Biochemist: The target is a bacterial HxsD-like protein: MIVKFSKIIYYKKSIIEAIRKYRHLADFSLKTTPDYITVSIKNIDKDLNDILKDEFCNYVLYLMKK

The starting binder is a nanobody, numbered sequentially along its chain: QVQLVESVGGLVQPGDSLRLSCAASGPTPGIVIMAWFRQVPGKEREFVSHIGLALDTDYADSVEGRFTISRDSAKRTVYLQMNTLAPEDTAAYYCAASRSRKGTLRYLSDYDSWGQGTLVTVSS

How does it sit?

Structural biologist: Its CDR2 residue L53 rests against target Y22, L25 and L48, with a backbone hydrogen bond to H24, while neighbouring A54 meets target K21, Y22 and Y59. CDR1's V32 touches target E55, and framework A74 touches target L48. CDR3's R101 makes a backbone hydrogen bond to target E55 and lies against Y59 and Y62. Every structure and binding change here is computed, not measured.

Biochemist: The first variant combines T28S in CDR1 and G52N in CDR2, where neither original residue has a steady contact. Stronger or weaker binding?

Structural biologist: Stronger, by prediction, so this becomes the current lead. S28 hydrogen-bonds to target D47's backbone, and N52 grazes target Y59. Binder L53 now reaches target E55, and binder D56 gains a salt bridge with K21 and a hydrogen bond to Y59, though R101 leaves target Y62. The new polar bonds may explain it, but neither mutation can claim sole credit.

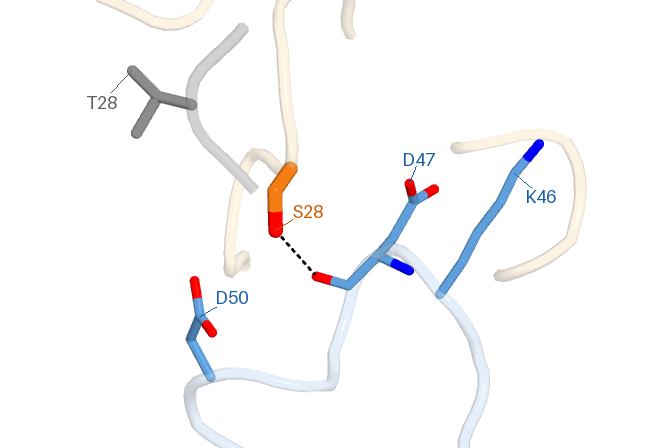
T28S near target K46, D47 and D50, with the old binder laid onto the new pose; old side chains are gray, new ones orange and target residues blue. Throughout, dashed lines are the polar contacts of just the one model drawn; the text counts only contacts that most of the models share.

Biochemist: K102F replaces a CDR3 lysine with no steady contact. Does association become less stable?

Structural biologist: No, it is predicted to be more stable, and we carry it forward. F102 has no steady contact either, but binder G30 gains a backbone-to-backbone hydrogen bond with target D47, and D56 settles against target Y59. The benefit may be indirect.

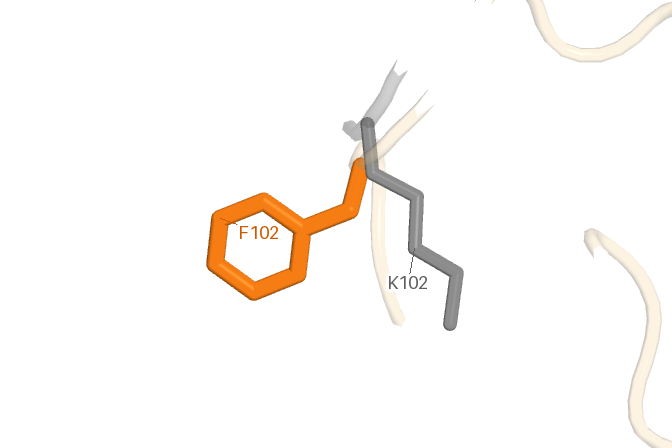
K102F, with no target residue close enough to draw.

Biochemist: V32 touches target E55, and R101 now forms a salt bridge with it. Would V32Y with R101D tighten or loosen the grip?

Structural biologist: Loosen it greatly, in the model, which finds no reliable pose. Aspartate could repel the glutamate, and tyrosine could crowd it.

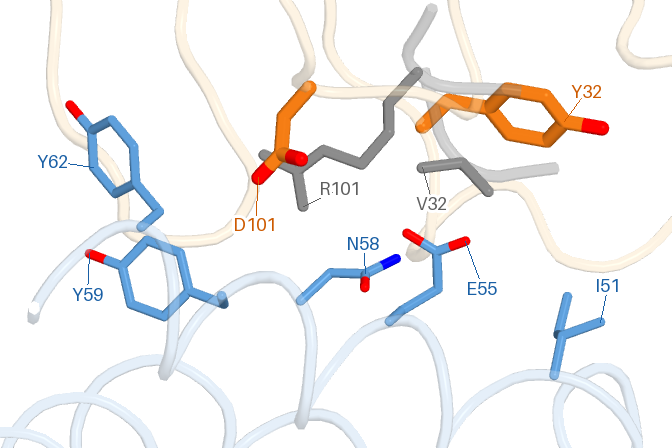
R101D and V32Y with target I51, E55, N58, Y59 and Y62.

Biochemist: G30 has that backbone bond to target D47, and V32 touches target E55. Is G30S with V32I harmful or helpful?

Structural biologist: Very harmful, the prediction says. I32 still touches E55, but S30 trades the bond for contact with target I51, and D56 stops resting on target Y59. CDR1 may be seated less well.

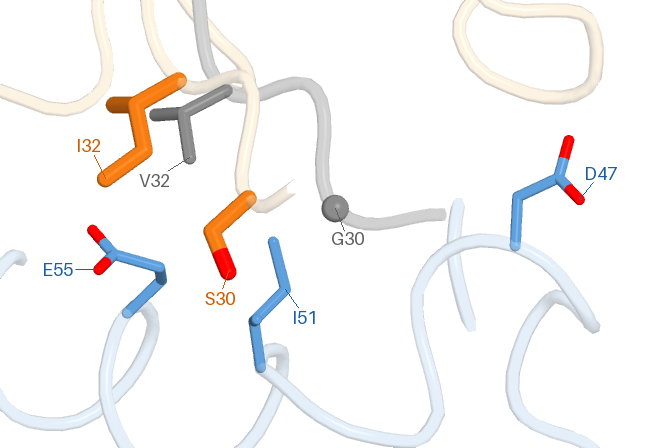
G30S and V32I with target D47, I51 and E55.

Biochemist: Next come G30K, L53I, L55F and D56S. G30 bonds to target D47, L53 meets target H24, L25, L48 and E55, binder L55 touches H24, and D56 holds target K21 and Y59. Better affinity than the current lead?

Structural biologist: No, far poorer predicted affinity, without a credible pose. Serine cannot form the salt bridge, but any of these mutations could contribute.

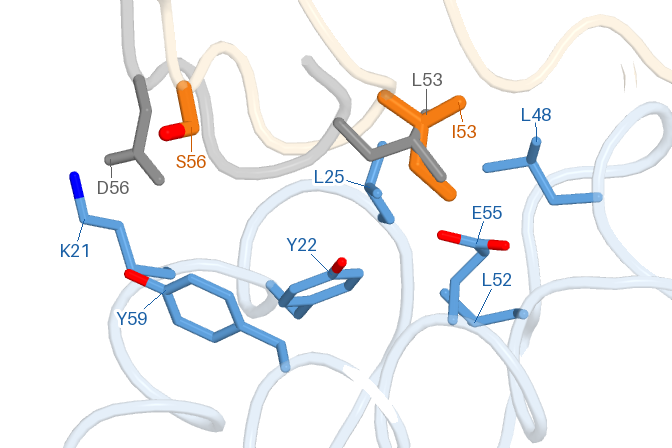
L53I and D56S with target K21, Y22, L25, L48, L52, E55 and Y59.

Biochemist: L108A trims a CDR3 leucine with no steady contact. Gain or loss?

Structural biologist: Seemingly a wash in predicted binding, so the current lead stays. Alanine makes no steady contact either, suggesting this position lies outside the interface.

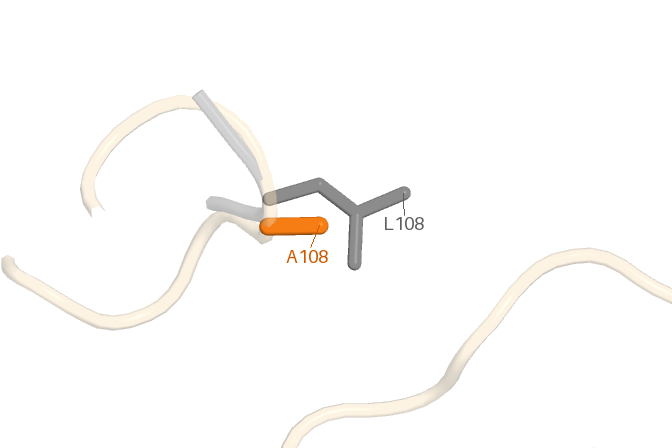
L108A, with no target residue within drawing range.

Biochemist: P29 rests on target D47, and binder L55 on target H24. Is the P29R, L55H variant stronger or weaker?

Structural biologist: Much weaker, as modelled. R29 forms a salt bridge with target D50, and H55 both touches and hydrogen-bonds to H24, while D56 stops lying against target Y59. New polar bonds need not repay the cost of shedding water or reshaping a loop.

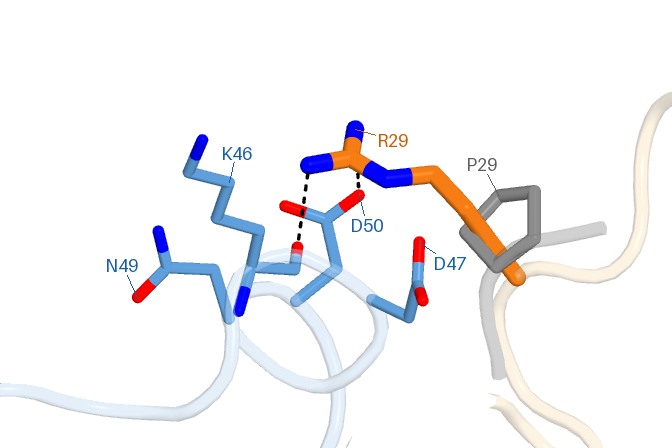
P29R with target K46, D47, N49 and D50.

Biochemist: L55M alone changes that leucine against target H24. Is association less stable?

Structural biologist: Yes, far less stable in the prediction. Methionine still touches H24, so the contacts don't explain it. Leucine's branched, less flexible shape may matter, which would also fit the variants carrying phenylalanine or histidine here.

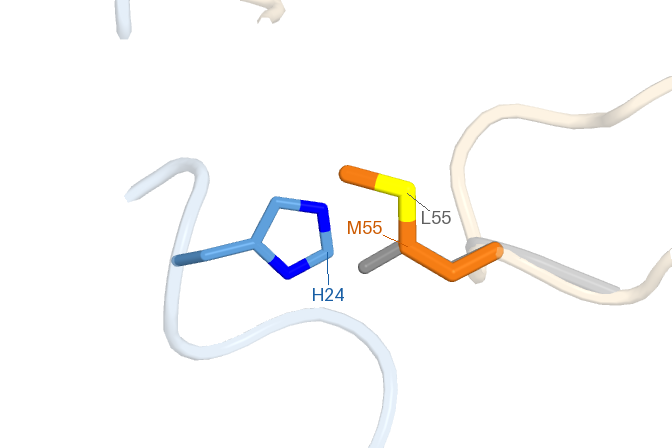
L55M beside target H24.

Biochemist: N52 grazes target Y59, and R101 pairs with target E55. Would N52G with R101S tighten or loosen the grip?

Structural biologist: It is expected to loosen it considerably. G52 has no steady contact, S101 offers E55 only a hydrogen bond, and D56 no longer nestles against Y59. Lost charge pairing or a floppier CDR2 could be responsible.

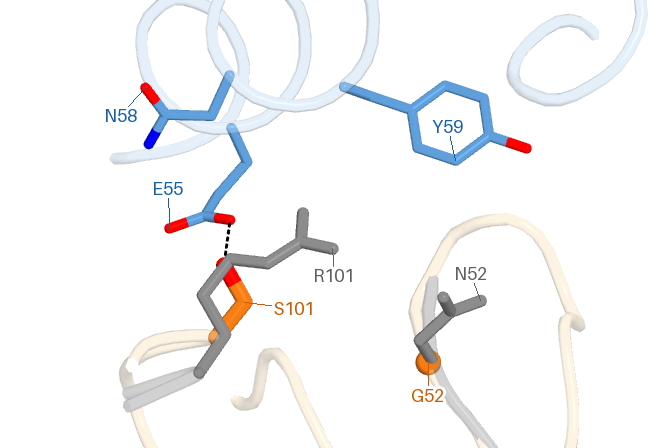
R101S and N52G with target E55, N58 and Y59.

Biochemist: CDR1's I31 brushes target L48, while D56 holds target K21 and Y59. Is I31V with D56F harmful or helpful?

Structural biologist: Apparently very harmful to predicted binding, and no dependable pose emerges. Phenylalanine can neither pair with lysine's charge nor replace aspartate's hydrogen bond, though I31V may contribute.

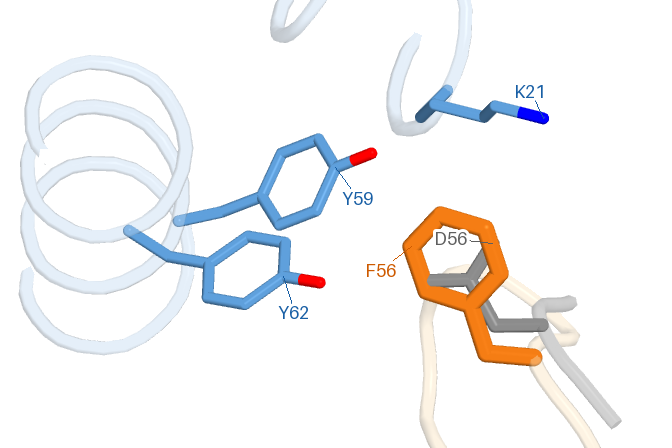
D56F with target K21, Y59 and Y62.

Biochemist: Take I31V, L53F, D56Q and R101I. I31 brushes target L48, L53 lies among target H24, L25, L48 and E55, and D56 and R101 pair with target K21 and E55, respectively. Does affinity beat the current lead's?

Structural biologist: No, computed affinity is much poorer, with the placement uncertain. Both salt-bridging charges are removed, and phenylalanine may be too large for its space.

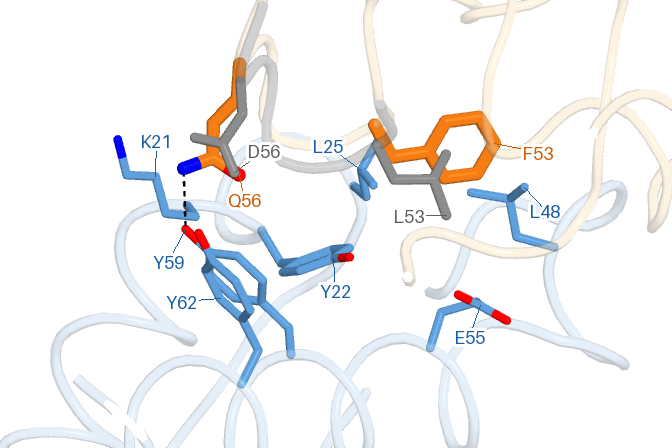
L53F and D56Q with target K21, Y22, L25, L48, E55, Y59 and Y62.

Biochemist: A54 sits against target K21, Y22 and Y59, with a backbone hydrogen bond to K21, and R101 pairs with target E55. Is A54L with R101H a gain or a loss?

Structural biologist: A large predicted loss, with no convincing pose. Leucine may overfill alanine's niche, and the shorter, mostly neutral histidine is a poor substitute for arginine.

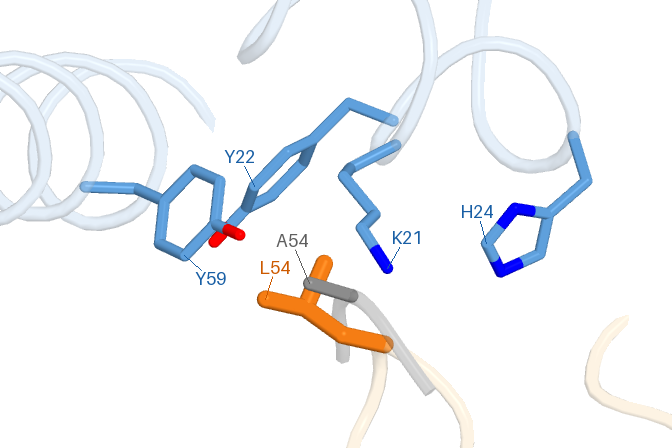
A54L with target K21, Y22, H24 and Y59.

Biochemist: V32R and N52I replace the valine on target E55 and the asparagine grazing target Y59. Stronger or weaker?

Structural biologist: Far weaker by prediction, and the binder finds no clear seat. Arginine might complement E55's charge yet lack room, while isoleucine could disturb CDR2.

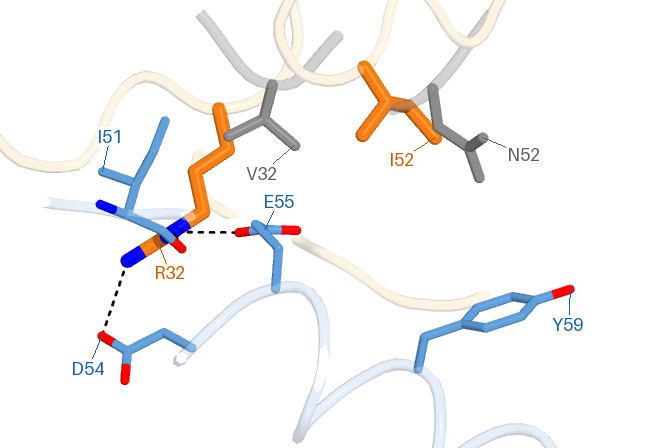
V32R and N52I with target I51, D54, E55 and Y59.

Biochemist: V32A shrinks the residue on target E55, and D56E lengthens the one holding target K21 and Y59. Does association become less stable?

Structural biologist: Yes, much less, in the model. A32 still touches E55 and E56 keeps its hold on Y59, but the pose shifts, the salt bridge disappears, and A54 stops resting on K21. Reach may matter as well as charge, although V32A clouds that inference.

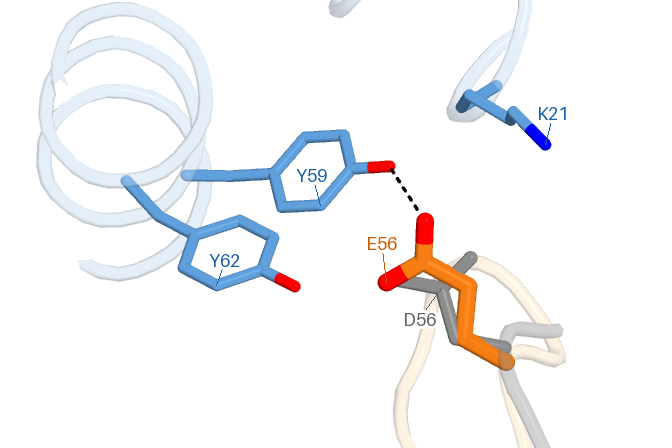
D56E with target K21, Y59 and Y62.

Biochemist: Consider P29Q, G30E, V32I and D58N. P29 and G30 contact target D47, V32 touches target E55, and CDR2's D58 has no steady partner. Tighter or looser?

Structural biologist: Tighter, by prediction, making this the current lead. Q29 rests on target I51 and I32 on E55, while binder E30 and N58 have no steady contacts. S28 regains its bond to D47's backbone, S100 hydrogen-bonds to E55, and F102 reaches target Y62. Meanwhile L53 leaves target L25 and L48, and binder R76 leaves D47. The loops seem to reseat favorably, but no single mutation earns the credit.

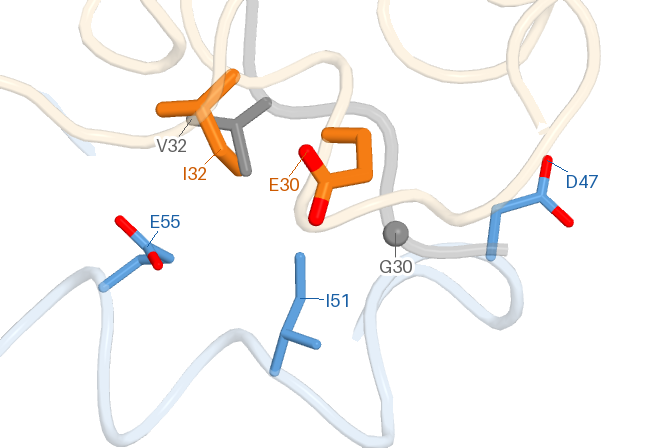
V32I and G30E with target D47, I51 and E55.

Biochemist: S28 bonds to target D47's backbone and touches I51, and D56 still holds target K21 and Y59. Is S28H with D56V harmful or helpful?

Structural biologist: Severely harmful, according to the prediction, leaving no trustworthy pose. Valine cannot make aspartate's polar bonds, and histidine may not fit where serine does.

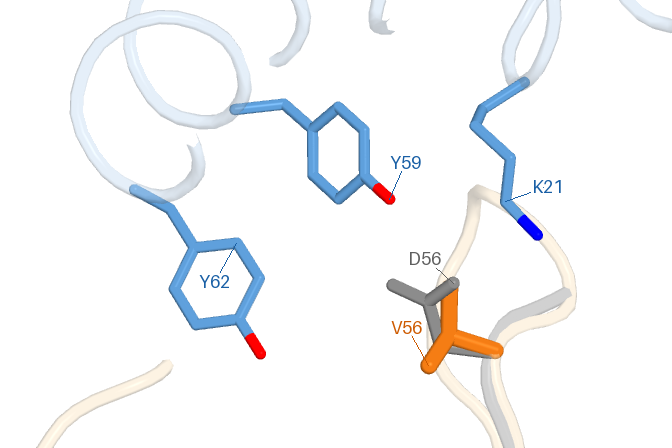
D56V with target K21, Y59 and Y62, the variant laid onto the earlier design's pose.

Biochemist: I32V restores valine where isoleucine touches target E55. Better affinity than the current lead?

Structural biologist: No, about equal predicted affinity, so I32 stays. Valine touches E55 too. The extra carbon seems unimportant, which casts suspicion on G30S in the earlier pairing, although the background differs.

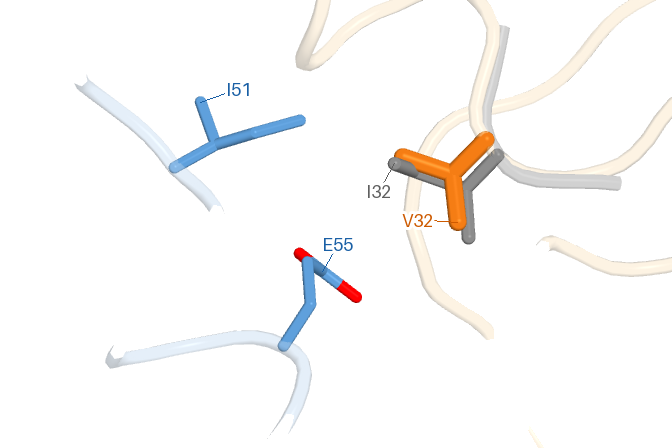
I32V with target I51 and E55.

Biochemist: Which design is best overall?

Structural biologist: The one carrying T28S, P29Q, G30E, V32I, G52N, D58N and K102F. It is predicted to bind far better than the start, with moderate confidence in its interface: QVQLVESVGGLVQPGDSLRLSCAASGPSQEIIIMAWFRQVPGKEREFVSHINLALDTNYADSVEGRFTISRDSAKRTVYLQMNTLAPEDTAAYYCAASRSRFGTLRYLSDYDSWGQGTLVTVSS

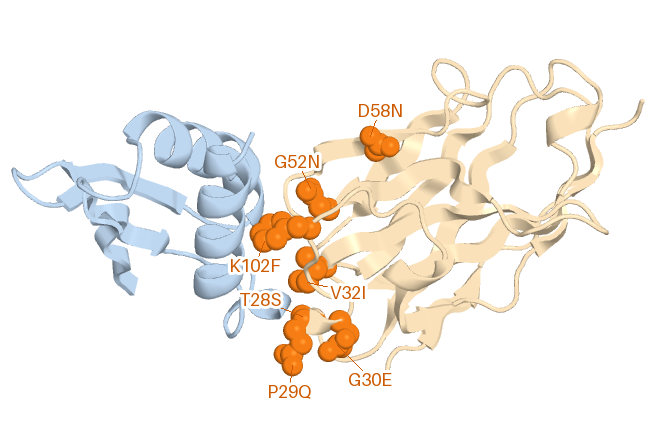
The final complex, with the target pale blue, the binder pale orange and side chains differing from the start as orange spheres.

Biochemist: What does this target want from a binder?

Structural biologist: The predictions favor a closely fitted CDR2: L53 with its backbone bond to target H24, a small A54 against target K21, Y22 and Y59, leucine at 55 against H24, and a short, acidic D56 holding K21 and Y59. In CDR1, they favor a small hydrogen-bonding S28 at target D47, Q29 against target I51, and valine or isoleucine at 32 against target E55. From CDR3, S100 offers a hydroxyl to E55 and F102 an aromatic ring to target Y62.

They argue against even a methionine swap at binder position 55. Replacing D56 or R101, or putting bulky residues at 32 or 54, also looks risky, though that evidence comes from combined mutations, and R101 has no steady contact in the final pose.